# Editing a minibinder against a bacterial MmcQ-like protein

The target was a bacterial MmcQ-like protein: MNIDQLRSICLTLPAVNEGVKWDNDLVFSVGDKMFCVASLEPPFKCSFKVPDEEFEELSTRQGFQPAPYMARAKWVLVTQPSVLHKSDWEAYIKQSYGLVKAKLTRKLRGELGID

The starting binder was: SHSKETRKLVKKIVIEVISKEVDPSEFEDPDFYRELVEILAQMALDRPRFRKITAKDLKDPAVREEIKKVVAEDLEHVLKVIADDDEIARLRKQ

Predicted complex (target, then binder):
């Protein structure tokens, strides 16, 4: 997994925008809420939102940890990207996107065309 | 990598920025408010340009102003991650 592969997954999702935050983090958002963050500084690391009920197990799994700053919001950080296959990356990123999209207002989802 | 004094001074800047944007008394959970201060202080100190910042550097008004700008920007993004839109709307009405 690398930045180009991550971008190819995230940018296939509806109404996704890409930006750089905090000087060195690539951020993918739906509307005004981010759902995936990756370090532009090597080594590759990536964080995303998980379901509340999965957070404790995932955040303690080998190659995972609670995301810095965002653990309260049930984000995990993958520090060893090799523990996940491409299909796992796609599934976790799409899940995070869905969880975050659900937190947008109905008005904003309608404006973005992402019911 | 940052001294306790440096972190304390940055937290004071964070509290100042939060107070300008949001009334602290509107936080229903005082642990959430304290956690937000810690998060924003750590985010600022983790930025490459502030990695070697010291308490002496923080006496410079220009340095403090740079940190205030970063913290104000980060506050908006952090709230959007860890608070829902109804909470954000309520906090911003003050």

All structures and binding outcomes here were computed, not measured.

## The surface around the target's Trp22 and Tyr69

The first trial, His77Thr, replaced a histidine in the binder's fourth helix that lay against the target's Lys21 and hydrogen-bonded to it. Computed binding went up sharply, and this design became the reference, the base for further edits. Thr77 touched the target's Lys21, Trp22 and Met34, suggesting that a compact, branched side chain fitted this partly hydrophobic spot better than a ring.

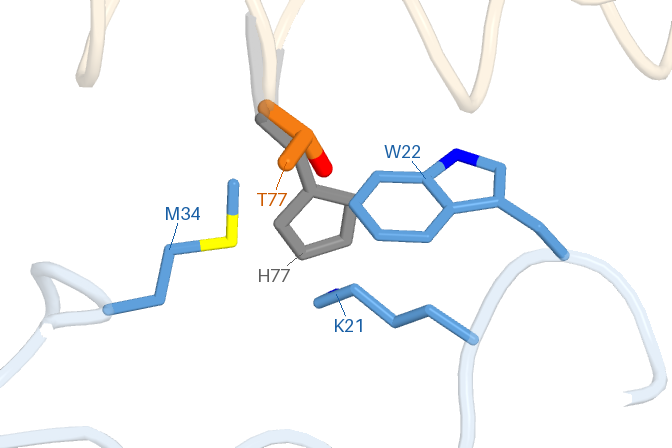
His77Thr beside the target's Lys21, Trp22 and Met34, with the old side chain gray, the new one orange and target residues blue. The close-ups each come from a single predicted structure, whose polar contacts are dashed; only those that persist from model to model count as bonds in the text.

Ile39Tyr changed a second-helix residue that rested on the target's Tyr69. Predicted affinity was lower, so isoleucine stayed. The tyrosine met the same partner, and its larger, more polar ring may simply have fitted less well.

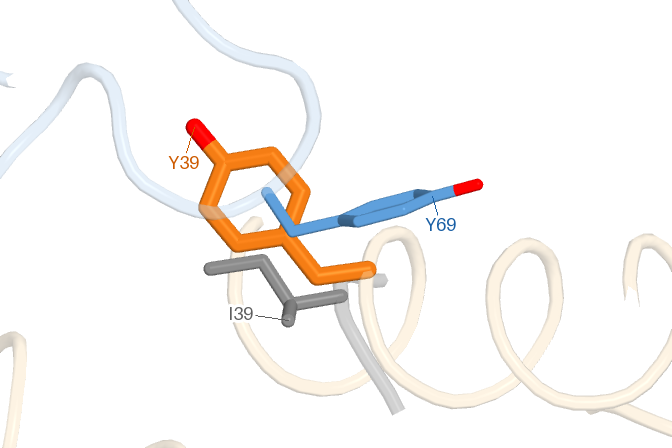
Ile39Tyr next to the target's Tyr69.

Met43Lys and Ile82Leu came together. Met43, in the second helix, lay against the target's Trp22 and Tyr69, while Ile82, in the fourth, grazed its Arg72 and Ala73. Computed binding went down steeply, and both edits were dropped. Lys43 kept both aromatic partners, and Leu82 leaned on the target's Arg72. Placing a charge among those rings was plausibly costly, though neither edit was tested alone.

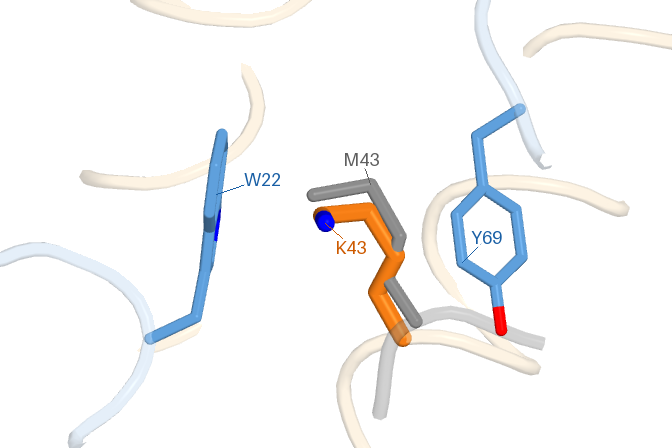
Met43Lys with the target's Trp22 and Tyr69.

## Away from the interface

Lys8Glu reversed a charge in the first helix, at a residue with no lasting target contact. Predicted affinity was essentially unchanged, and the reference stood. Glutamate found no partner either, which probably explains the indifference.

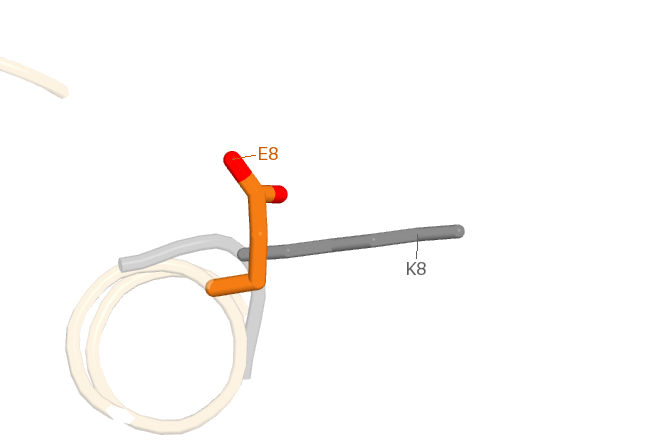
Lys8Glu, with no target residue near enough to show.

## Along the target's Lys33 and Met34

Ala83Leu enlarged a loop residue just past the fourth helix that had no regular contact with the target. Computed binding went up, and the edit joined the reference. The backbone of Leu83 hydrogen-bonded to the target's Lys33, and the binder's Asp85 gained a backbone-to-backbone hydrogen bond with the target's Lys103, although binder Arg47 lost its salt bridge to target Asp23. Because the gains involved backbone atoms, leucine may have acted by repositioning the loop.

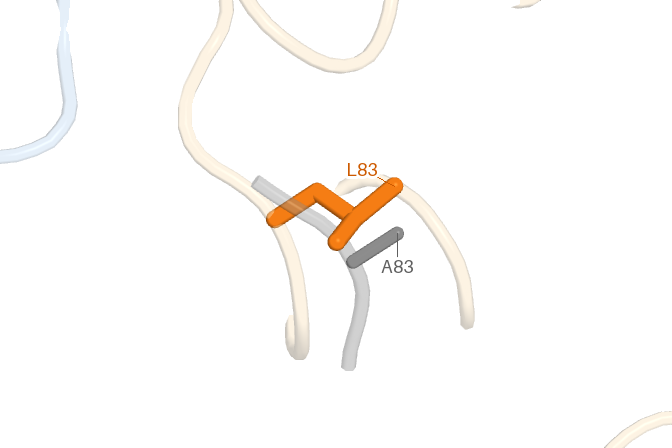
Ala83Leu, with no target residue close enough to be drawn.

The next trial paired Ile39Trp, at the contact with the target's Tyr69, with Val81Gly, which removed a fourth-helix side chain nestled against the target's Met34, Met70 and Trp75. Predicted affinity was much lower, and the pair was discarded. Trp39 reached the target's Tyr69 and Arg72, but Gly81 only brushed its Met70 and Ala73, and the backbone bond to its Lys103 disappeared. Glycine may have left a gap and loosened the helix, though the bulky tryptophan could share the blame.

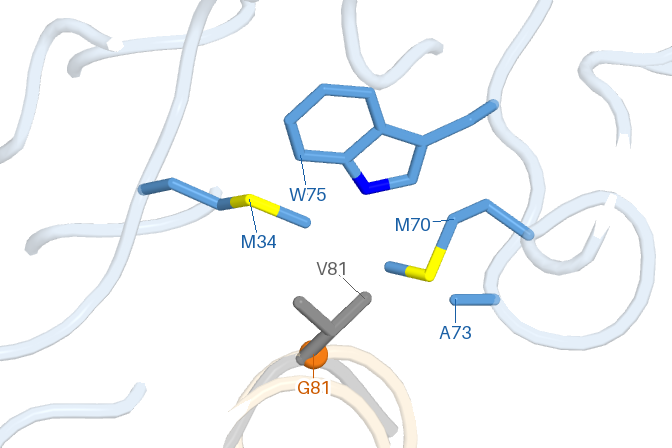
Val81Gly among the target's Met34, Met70, Ala73 and Trp75.

Lys80Ile replaced a fourth-helix lysine that formed a salt bridge with the target's Asp32 and a backbone hydrogen bond to its Lys33. Computed binding went down, so lysine was retained. Ile80 merely rested against that Lys33, and the hydrogen bonds gained with Leu83 vanished. Losing the charge pair probably unsettled this stretch of the binder.

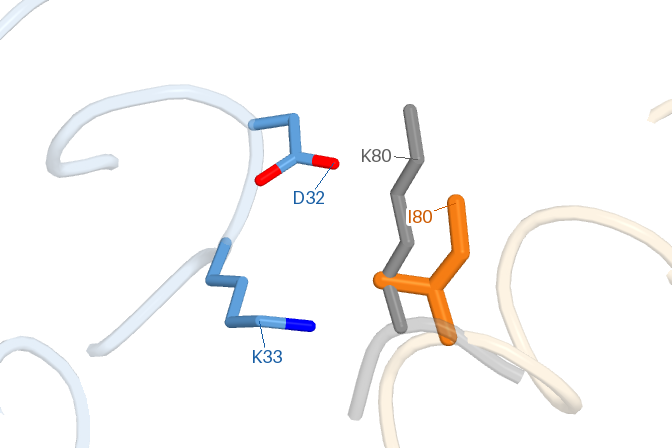
Lys80Ile beside the target's Asp32 and Lys33.

Val81Met lengthened the side chain facing the target's Met34, Met70 and Trp75. With it came Asp85Leu in the fifth helix, where aspartate paired with the target's Lys33, bonded to its Lys103 and touched its Thr105. Predicted affinity was far lower, and neither edit was kept. Met81 added the target's Ala73, while Leu85 held only the Thr105 contact. Either crowding at position 81 or the lost polar bonds could account for the result.

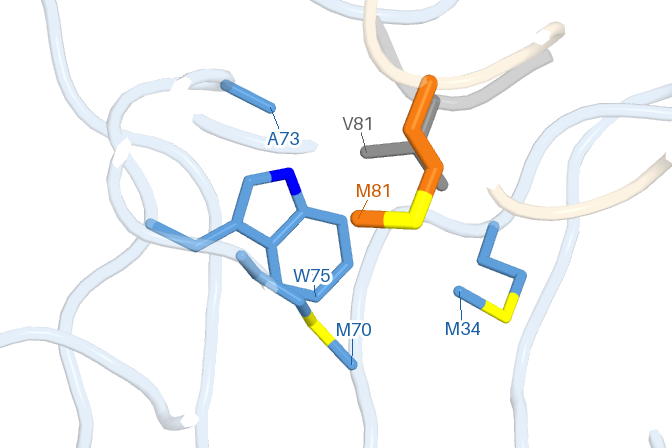
Val81Met with the target's Met34, Met70, Ala73 and Trp75.

## The target's Arg72 and Trp22 loops

Glu35Trp replaced a second-helix glutamate that lay along the target's Arg72 and formed a salt bridge with it. Computed binding held about level, leaving the reference as it was. Trp35 still lay against the arginine, and binder Ile82 gained contact with target Ala73, so added packing may have offset the missing charge pair.

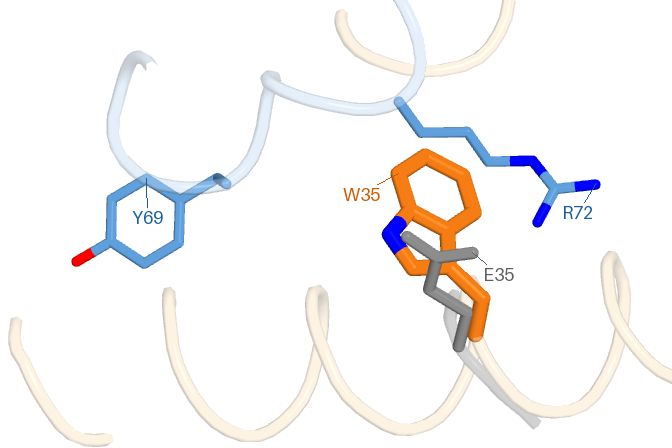
Glu35Trp near the target's Tyr69 and Arg72.

Arg47His altered a loop residue touching the target's Trp22, and Ile82Phe, in the same trial, altered one touching its Arg72. Predicted affinity was higher, and both were carried forward. His47 kept the tryptophan contact, while Phe82 spread across the target's Met70, Arg72 and Ala73. The broader ring offered a plausible explanation, but its effect was not isolated.

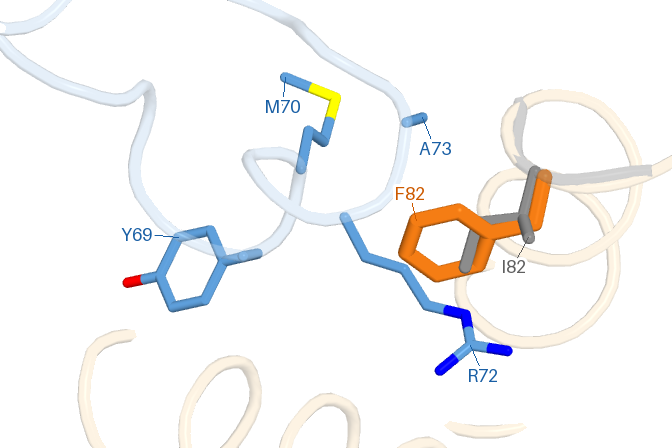
Ile82Phe with the target's Tyr69, Met70, Arg72 and Ala73.

Glu35Pro revisited the salt bridge to the target's Arg72, alongside Asp74Gly, at a fourth-helix residue hydrogen-bonded to the target's Trp22. Computed binding went far down, and the reference stayed. Pro35 still touched the arginine, but Gly74 had no stable partner, and the binder's Asp29 also lost its salt bridge to that arginine. Proline and glycine both tend to destabilize helices, which may have compounded the lost bonds.

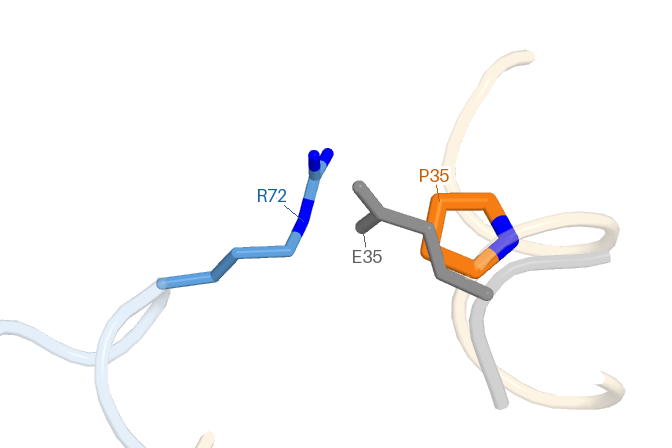
Glu35Pro beside the target's Arg72.

Arg49Lys exchanged positive residues at a loop position that only skimmed the target's Asp23. Predicted affinity was about the same, and the edit was not adopted. Lysine made equally faint contact, so there was probably little to gain or lose.

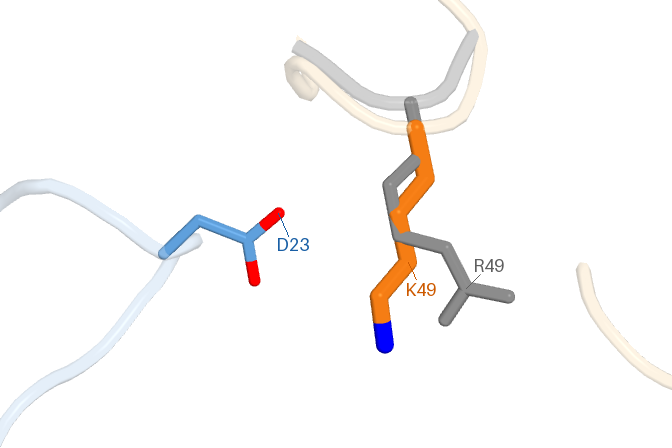
Arg49Lys near the target's Asp23.

## The target's Tyr69 and Met70 patch and its surroundings

His47Met changed the loop contact with the target's Trp22, while Val81Asp changed the residue against its Met34, Met70 and Trp75. Computed binding went down heavily, and both were set aside. Met47 kept its partner. Asp81 still touched the target's Met70 and Trp75 and made hydrogen bonds to its Trp75 and Lys103. Those bonds may not have repaid the cost of holding a charge against hydrophobic groups, though Met47 could also have contributed.

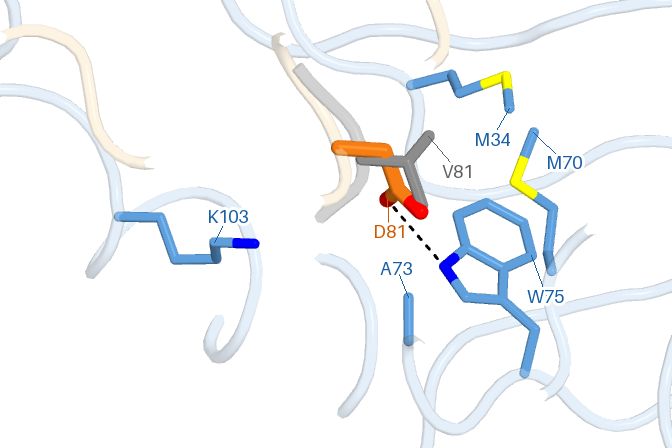
Val81Asp among the target's Met34, Met70, Ala73, Trp75 and Lys103.

Met43Phe put a ring where methionine met the target's Trp22 and Tyr69. Predicted affinity was much lower, so methionine remained. Phe43 touched both residues, but binder Ile39 lost contact with target Tyr69. Together with the earlier lysine trial, this suggested a site suited to a side chain both flexible and uncharged.

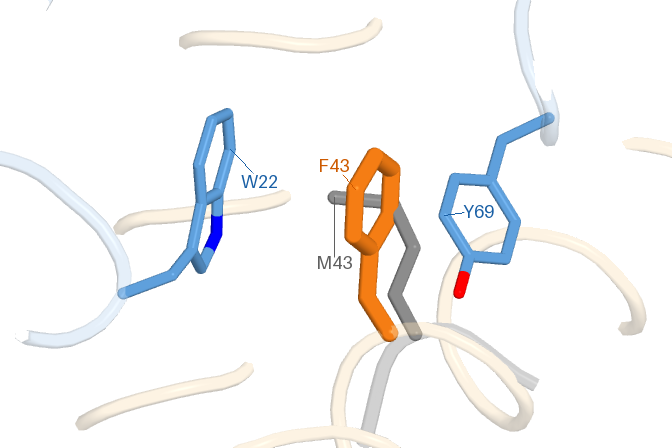
Met43Phe against the target's Trp22 and Tyr69.

Pro48Lys replaced a loop proline that lightly brushed the target's Trp22, Asp23 and Asn24. It came with Val78Met, at a fourth-helix position lacking any consistent target contact. Computed binding went up, making this the new reference. Lys48 formed a salt bridge with the target's Glu41, and Met78 reached its Tyr69 and Met70. Meanwhile, binder His47 left target Trp22, and binder Val81 left target Met34 and Trp75. The new contacts apparently outweighed these losses, though either edit could have been responsible.

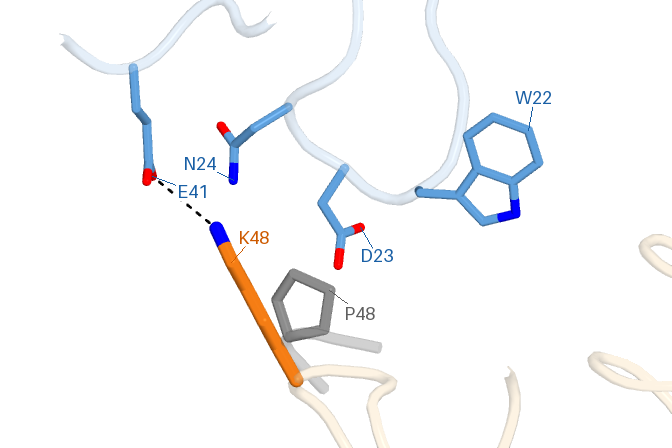
Pro48Lys with the target's Trp22, Asp23, Asn24 and Glu41.

Val81Asn changed a residue now resting only on the target's Met70, and Asp84Tyr changed a loop residue against its Lys103. Predicted affinity hardly moved, and neither was retained. Asn81 touched the target's Lys33, Met34 and Met70 and hydrogen-bonded to its Met34 backbone and Lys103, while Tyr84 kept its partner. Losses elsewhere, including the salt bridge from binder Lys48, may have cancelled these gains.

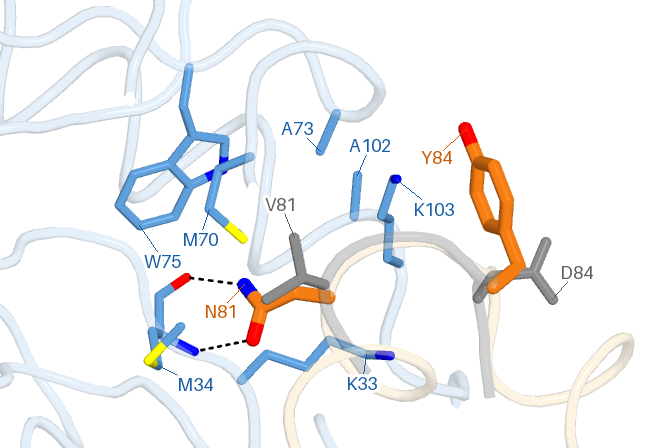
Val81Asn and Asp84Tyr near the target's Lys33, Met34, Met70, Trp75 and Lys103.

## The whole interface

The best design combined His77Thr, Ala83Leu, Arg47His, Ile82Phe, Pro48Lys and Val78Met, and its predicted affinity was far higher than the starting binder's.

Its sequence was: SHSKETRKLVKKIVIEVISKEVDPSEFEDPDFYRELVEILAQMALDHKRFRKITAKDLKDPAVREEIKKVVAEDLETMLKVFLDDDEIARLRKQ

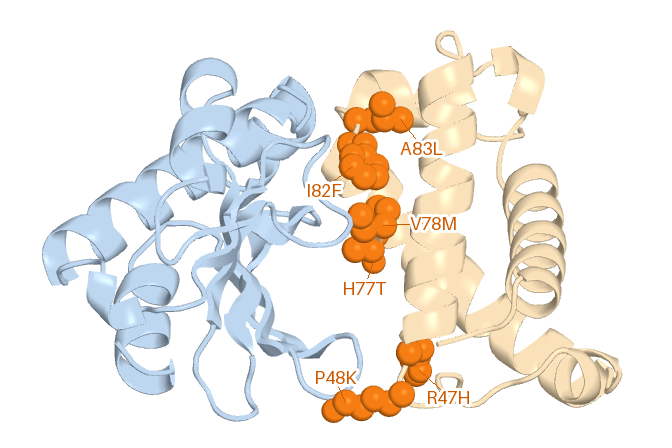
The final complex, with the target pale blue, the binder pale orange and side chains that differ from the start as orange spheres.

The predictions favored a binder that covered the target's Trp22, Tyr69 and Met70 with well-fitted side chains: compact threonine at position 77, flexible methionine at 43 and isoleucine at 39. Methionine at 78 and phenylalanine at 82 extended the packing, each as half of a favorable pair of edits. Around them, the favored design linked binder Lys80 to target Asp32, binder Asp85 to target Lys33, binder Lys48 to target Glu41 and binder Asp74 to target Trp22. Leucine at 83 appeared to support backbone hydrogen bonds.

The predictions disfavored aromatic replacements at binder positions 39 and 43 and isoleucine in place of Lys80. Less directly, paired edits argued against a charge at 43 or 81, methionine at 81, leucine at 85, and glycine or proline within the contacting helices.